The starting design is a 91-residue helical minibinder that rests its second and third helices against the target, a DNA-binding transcriptional regulator.

Target sequence: MEVCFLIKSNLPILMAKCRIRTVAELSEKTGISRTTLRTIYYGKGKGVQYQTLLVLCRFFKVGIGEILECELENKSA

Starting design: SSDEEDEKKFKKIALKEAEKLAKELEKGKPSKEKIKEIVADFSDEVKDVLGKNQKAVDDLLDAVDNYMIPGKETPKEVAKKAKKFIKEIKG

Here is the predicted structure of the unmutated complex.
């Protein structure tokens, strides 16, 4: 039985709380490229640098786990 | 040789992904999940080879964002921008 892992991005929620409406606006405020932010925003990216996560943690004043969550999908045993 | 190789790699990726994007946006009922996959793949694949093309990619993908993040763009308007991008990249 394979265990399925899903990465959930809370970046849209964090942006909304700070009244940041677009990836373009967040890019301007953080200095992170739009292309990097899109991979995080849509939750479909294959990787992210630790430095990018640190910038986001400092900007939003949150821990890494509040930006990205690992959701484990298990079938009942 | 890095700048010329990067431009060739960029064009190959960008034409592929922008055509996928235009095709999906032109459907009667575009799939937002498919568009998320295309945008993420596009972004991951080009991020190290953008060079002079950063603005063109940002203009296109900002338009996709405006469709995906409710609601300033229609799929047909974004498809037109993707086709314009393809024309510019073919040069």
């Amino acid at each position: 039985m394979e265990v399925c892992f899903l990465i959930k991005s809370n970046l849209p929620i964090l942006m909304a709380k700070c009244r940041i409406r677009t990836v373009a606006e967040l890019s301007e405020k953080t200095g992170i490229s739009r292309t990097t932010l899109r991979t995080i925003y849509y939750g479909k990216g294959k990787g992210v640098q630790y430095q990018t996560l640190l910038v986001l943690c400092r900007f939003f004043k949150v821990g890494i786990g509040e930006i990205l969550e690992c959701e484990l999908e298990n079938k009942s045993a | 040789s890095s700048d010329e190789e990067d431009e060739k790699k960029f064009k190959k990726i960008a034409l592929k992904e922008a055509e996928k994007l235009a095709k999906e946006l032109e459907k009667g009922k575009p799939s937002k999940e498919k568009i998320k996959e295309i945008v993420a793949d596009f972004s991951d694949e080009v991020k190290d080879v953008l060079g002079k093309n950063q603005k063109a990619v940002d203009d296109l993908l900002d338009a996709v964002d405006n469709y995906m993040i409710p609601g300033k763009e229609t799929p047909k308007e974004v498809a037109k921008k993707a086709k314009k991008f393809i024309k510019e990249i073919k040069g």

All structures and all gains or losses in binding described here come from computation, and none has been checked by experiment.

On binder helix 2, E33 forms a salt bridge with target K44, while K36, E37 and A40 lie against that same lysine. Binder K36 also meets target Y42, V39 touches target R38 and Y42, and S43 sits against target T35. On helix 3, D58 and D62 form salt bridges with target R34 and R38, and D65 pairs with R38 and hydrogen-bonds to Y42. Binder L61, M68 and I69 lean on target R38, Y42 and Y41, respectively. Each variant is compared with the working design, meaning the best so far, and every replacement is in the binder.

What does K36R, on helix 2, do?

Result: Predicted binding is about the same, and the working design stays. Arginine keeps the contact with target Y42 but leaves K44. Binder E33 and E37 also lose target K44, and M68 loses Y42, which suggests these contacts are dispensable.

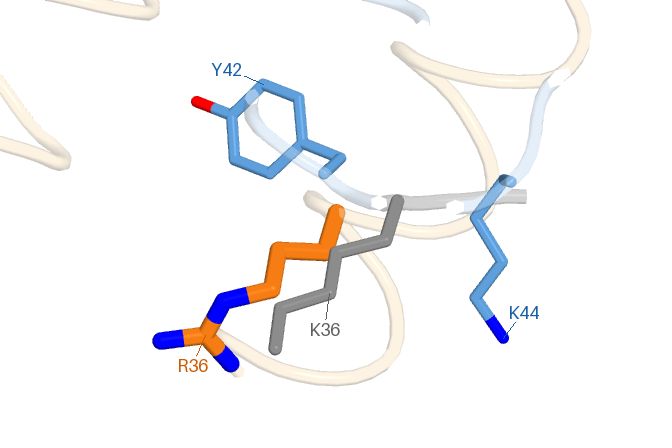
K36R is shown beside target Y42 and K44, with the old side chain gray, the new one orange and target residues blue. Throughout, dashed lines are the polar contacts of just the one model drawn; the description keeps to bonds found in a majority of the models.

How does E17Y+K36Q+A40N fare?

Result: Computed binding goes down, and the variant cannot be placed reliably on the target. E17, on helix 1, has no lasting contact, whereas K36 and A40 face the target's Y42/K44 patch. Disturbing that patch is a plausible cause, but no replacement is isolated.

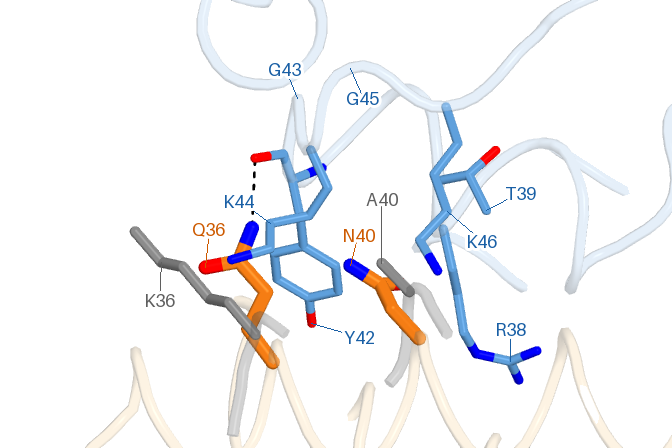
A40N and K36Q are shown near target R38, Y42 and K44.

What follows from D62N, on helix 3?

Result: Predicted binding is weaker. The aspartate bridges target R34 and R38, and with asparagine no dependable binding arrangement emerges. The two side chains are nearly the same size, so the missing negative charge is the likely reason.

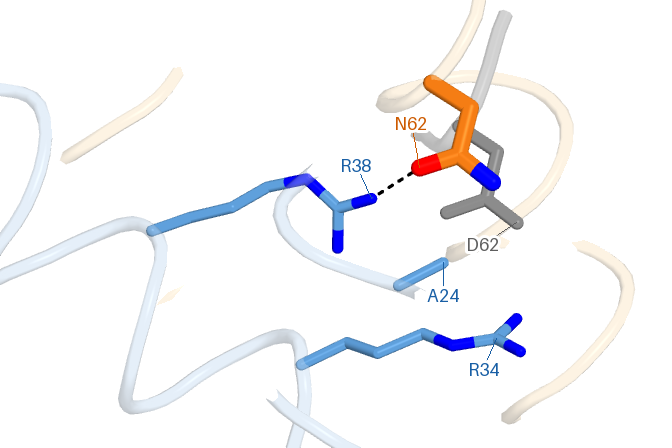
D62N appears with target A24, R34 and R38.

What happens when helix 2 receives E33D+K36E+K47E?

Result: The combination is predicted to be harmless, but brings no gain and is not kept. D33 preserves the salt bridge to target K44, and E36 still lies against Y42 and K44. Position 47 trades a glancing touch on target T35 for a hydrogen bond to T36. In this setting, position 36 seems to tolerate either charge.

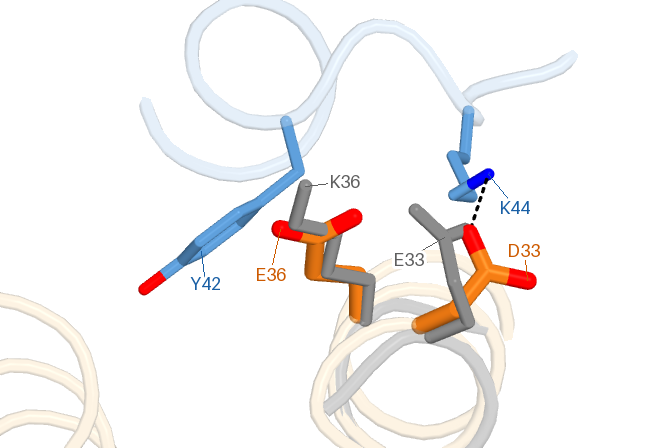
K36E and E33D are drawn with target Y42 and K44.

How does E37N+D44M+D62L compare?

Result: It is computed to be unfavorable, and its placement is uncertain. Beforehand, E37 rests on target K44, D44 grazes T39 and K46, and D62 pairs with R34 and R38. Losing the charge at 62 would fit with D62N, though the other replacements may contribute.

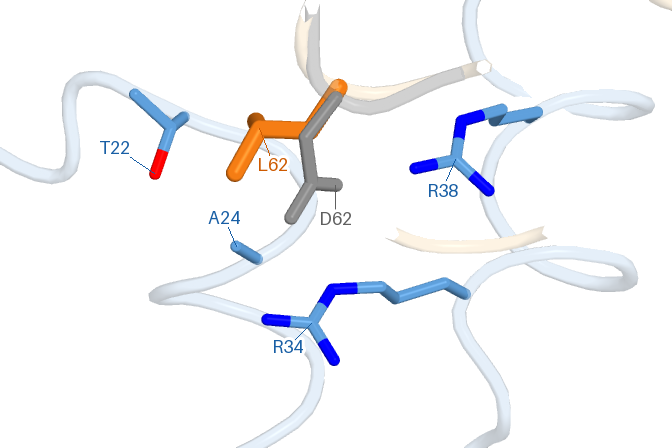
D62L, overlaid on the earlier design's pose, is shown near target R34 and R38.

What does an aromatic ring on helix 3, D58F, do?

Result: Predicted binding is weaker. The aspartate forms salt bridges with target R34 and R38, while the variant has no well-defined bound position. A bulky, uncharged ring probably suits these arginines poorly.

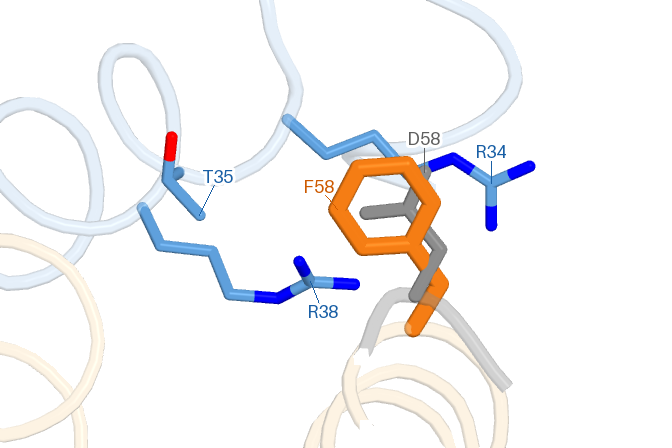
D58F is shown among target R34, T35 and R38.

What is the effect of D3P+K36R+D44S?

Result: Computed binding goes up, and this becomes the working design. Position 3, on helix 1, has no stable target contact either way, and R36 again keeps only target Y42. On helix 2, S44 brushes target T39 and K44, where the aspartate brushed T39 and K46. Binder A40 gains target Y42, K47 takes over from S43 against target T35, and E33 and E37 release K44. K36R alone is neutral, so the gain presumably needs another of the replacements, but which one is unresolved.

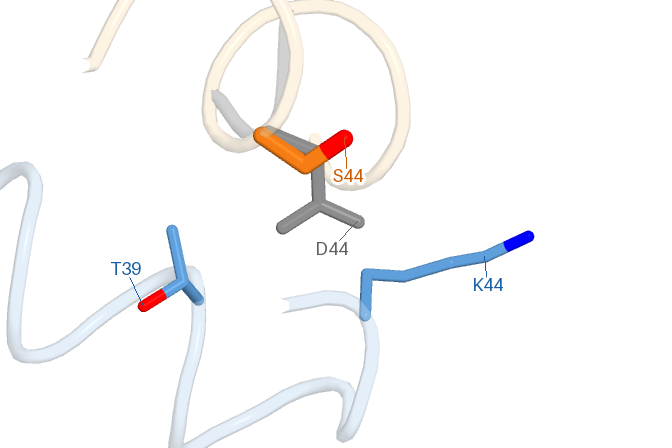
D44S is shown with target T39 and K44, the old binder overlaid on the new pose.

How does K47L, on helix 2, change things?

Result: Predicted binding is much stronger, and the replacement is carried forward. Lysine lies against target T35 and T36, leucine against T35 alone. Leucine probably offers the threonine's methyl group a nonpolar partner, while also removing a positive charge near a basic surface.

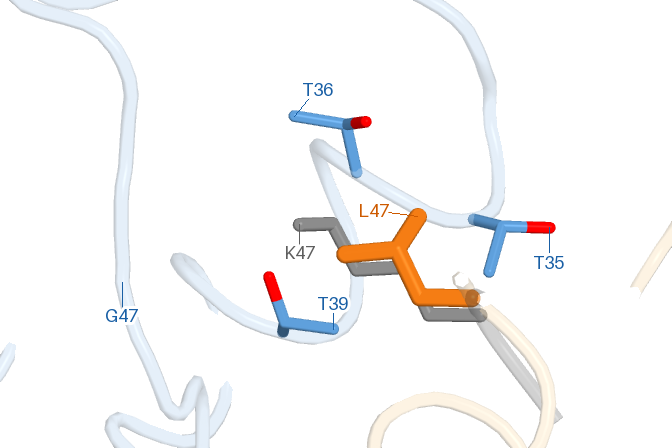
K47L appears beside target T35, T36 and T39.

What comes of L61Q, on helix 3?

Result: Computed binding drops sharply. Leucine lies along target R38 and makes a backbone hydrogen bond to it, whereas the variant cannot be positioned with confidence. Glutamine has the same backbone, so the nonpolar side chain is probably what holds this arrangement.

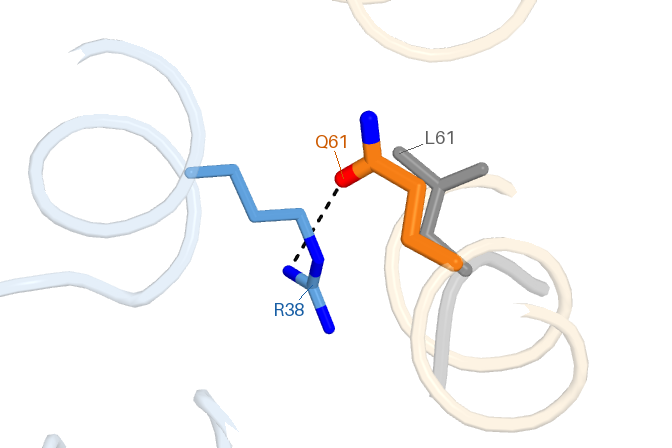
L61Q is shown next to target R38.

How does D58L turn out?

Result: It is predicted to be very harmful, leaving no reliable bound structure. In the working design D58 rests against target R34 without its earlier salt bridges. Even so, as with phenylalanine, a hydrophobic group seems a poor substitute for an acid beside arginine.

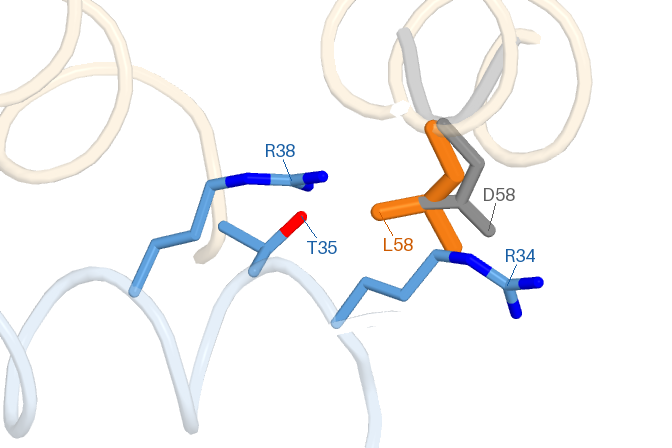
D58L, overlaid on the earlier design's pose, appears with target R34, T35 and R38.

What does P70T do on helix 3?

Result: Predicted binding is stronger, and T70 joins the working design. Proline has no lasting contact, and threonine only skims target R21 and T22, but neighboring binder I69 gains a backbone hydrogen bond to R21. Removing proline's rigid ring may let the backbone adjust toward this target loop.

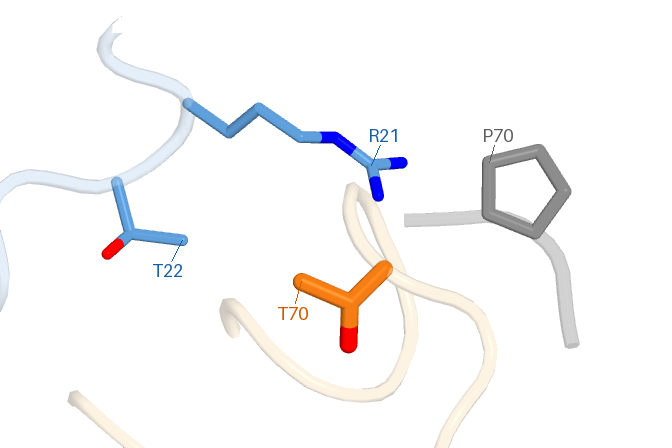
P70T is shown near target R21 and T22, the old binder overlaid on the new pose.

What happens with A40W, on helix 2?

Result: Computed binding falls steeply. Alanine sits against target Y42 and K44. Tryptophan keeps both and also reaches T39, G45 and K46, while binder S44 loses its contact with K44. The large ring may prop the surfaces apart, so touching more residues need not mean fitting better.

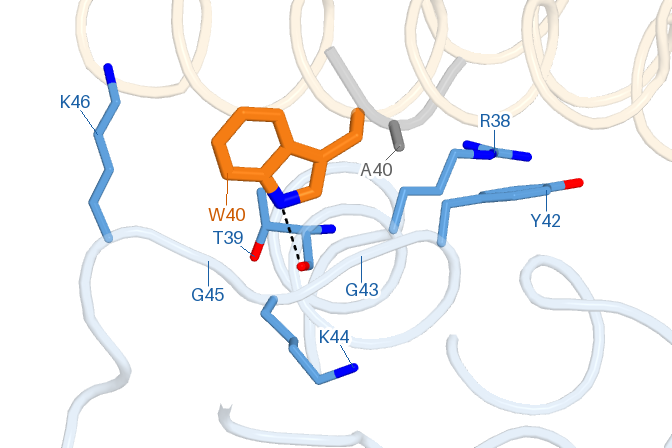
A40W is drawn with target T39, Y42, K44, G45 and K46.

How does D58N compare with the working design?

Result: Predicted binding is weaker. Asparagine touches target R34 just as aspartate does, so the contacts alone do not explain it. Together with D58F and D58L, this suggests that negative charge helps here even without a direct salt bridge.

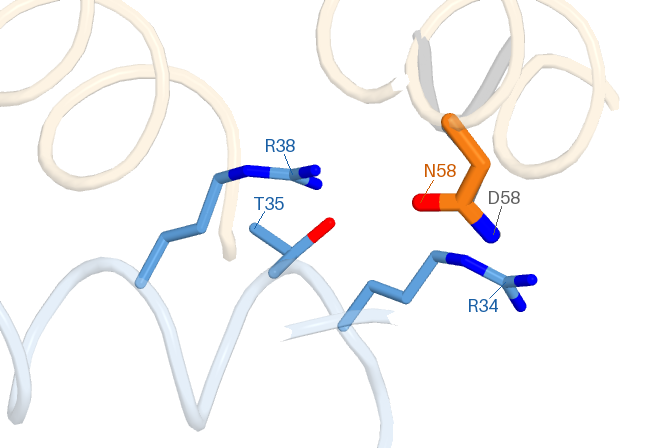
D58N is shown alongside target R34, T35 and R38.

What is the effect of L60F, on helix 3?

Result: It is computed to be unfavorable. Neither side chain consistently touches the target, but binder I69 stops resting on target R21, and S44 gains a hydrogen bond to the backbone of target K44. The effect is probably indirect, perhaps through the binder's own packing.

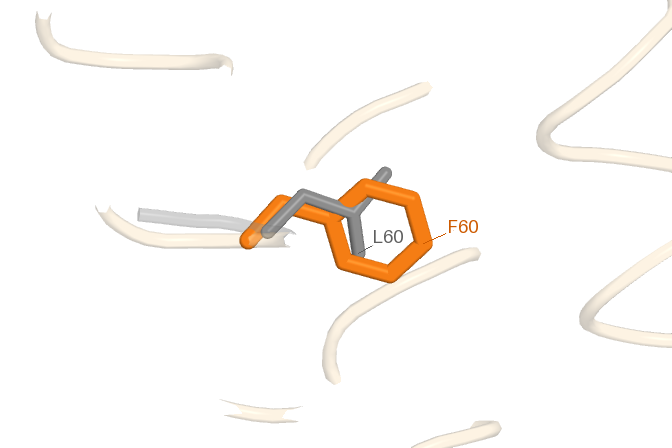
L60F is shown with no target residue near enough to draw.

How does L47F+I69R+T70K fare?

Result: Predicted binding is far weaker, with no trustworthy placement. In the working design, L47 covers target T35, I69 holds R21, and T70 grazes R21 and T22. New positive charges may repel R21, or phenylalanine may crowd T35; this variant cannot separate the two.

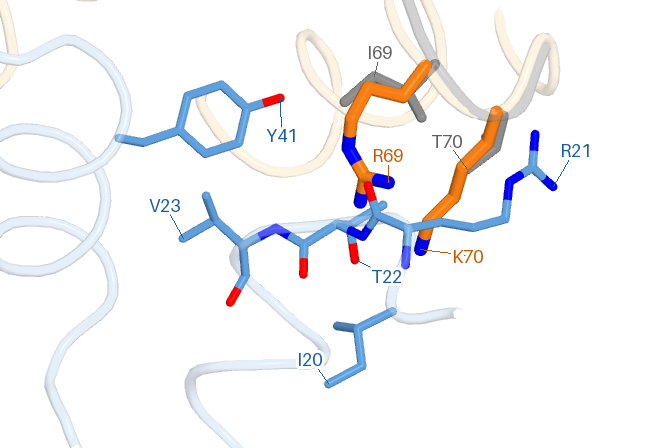
I69R and T70K, overlaid on the earlier design's pose, appear near target R21, T22 and Y41.

What follows from R36A?

Result: Computed binding goes down. Arginine lies against target Y42, which alanine scarcely reaches, and a new hydrogen bond from binder S44 to the target K44 backbone does not make up the difference. Since lysine, arginine and glutamate all keep the Y42 contact, length seems to matter more than charge.

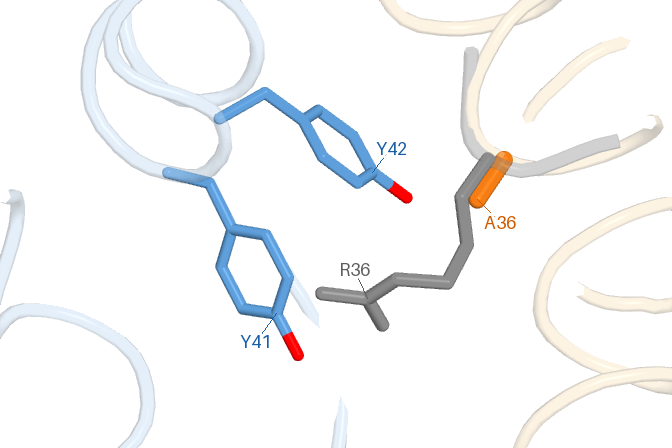
R36A is shown beside target Y41 and Y42.

What does L50Q do in the loop between helices 2 and 3?

Result: It is predicted to be strongly harmful. Leucine rests on target T35, whereas glutamine finds no stable contact, and binder S44 also loses target K44. As at position 47, T35 appears to favor a nonpolar neighbor.

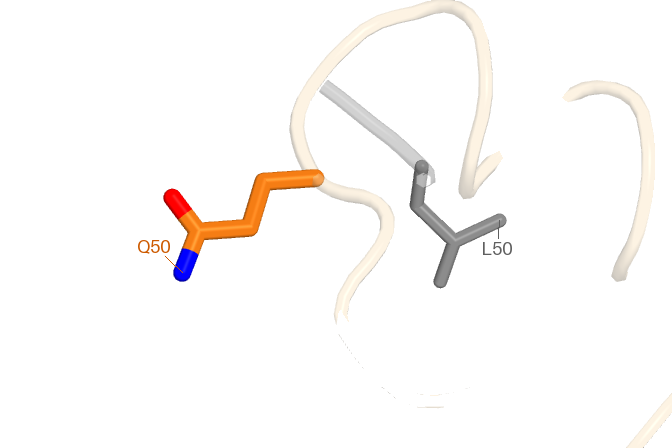
L50Q is shown with the old binder overlaid on the new pose and no target residue within drawing range.

The best design overall carries D3P+K36R+D44S+K47L+P70T. Its predicted binding is much stronger than that of the start, and its interface is modelled with confidence.

Final design: SSPEEDEKKFKKIALKEAEKLAKELEKGKPSKEKIREIVADFSSEVLDVLGKNQKAVDDLLDAVDNYMITGKETPKEVAKKAKKFIKEIKG

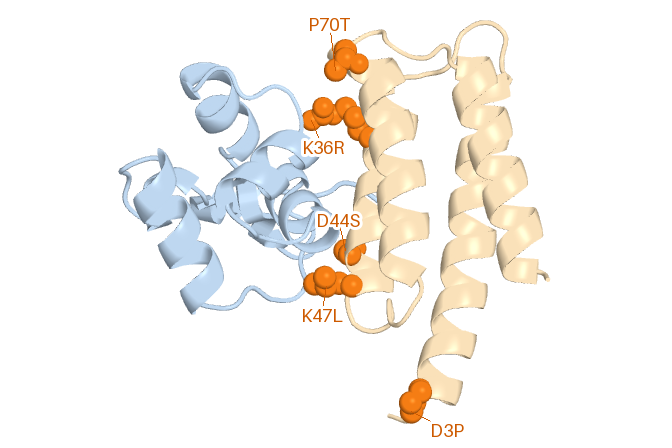
The final complex shows the target in pale blue and the binder in pale orange, with side chains that differ from the start as orange spheres.

Against this target, the predictions favor acidic side chains at binder positions 58, 62 and 65, facing target R34 and R38, with a nonpolar L61 lying along R38. They also favor leucines at 47 and 50 against target T35. The target's Y42/K44 patch suits a long side chain at binder position 36 and a small one at 40, with V39 and S44 completing the contact. At the edge, threonine rather than proline at 70 is favored, apparently helping binder I69 make a backbone hydrogen bond to target R21.

The predictions disfavor neutralizing 58 or 62, making 50 or 61 polar, trimming 36 to alanine, and adding aromatic bulk at 40 or 60. Positive charges at 69 and 70 and a ring at 47 are also suspect, though that evidence comes only from their combination.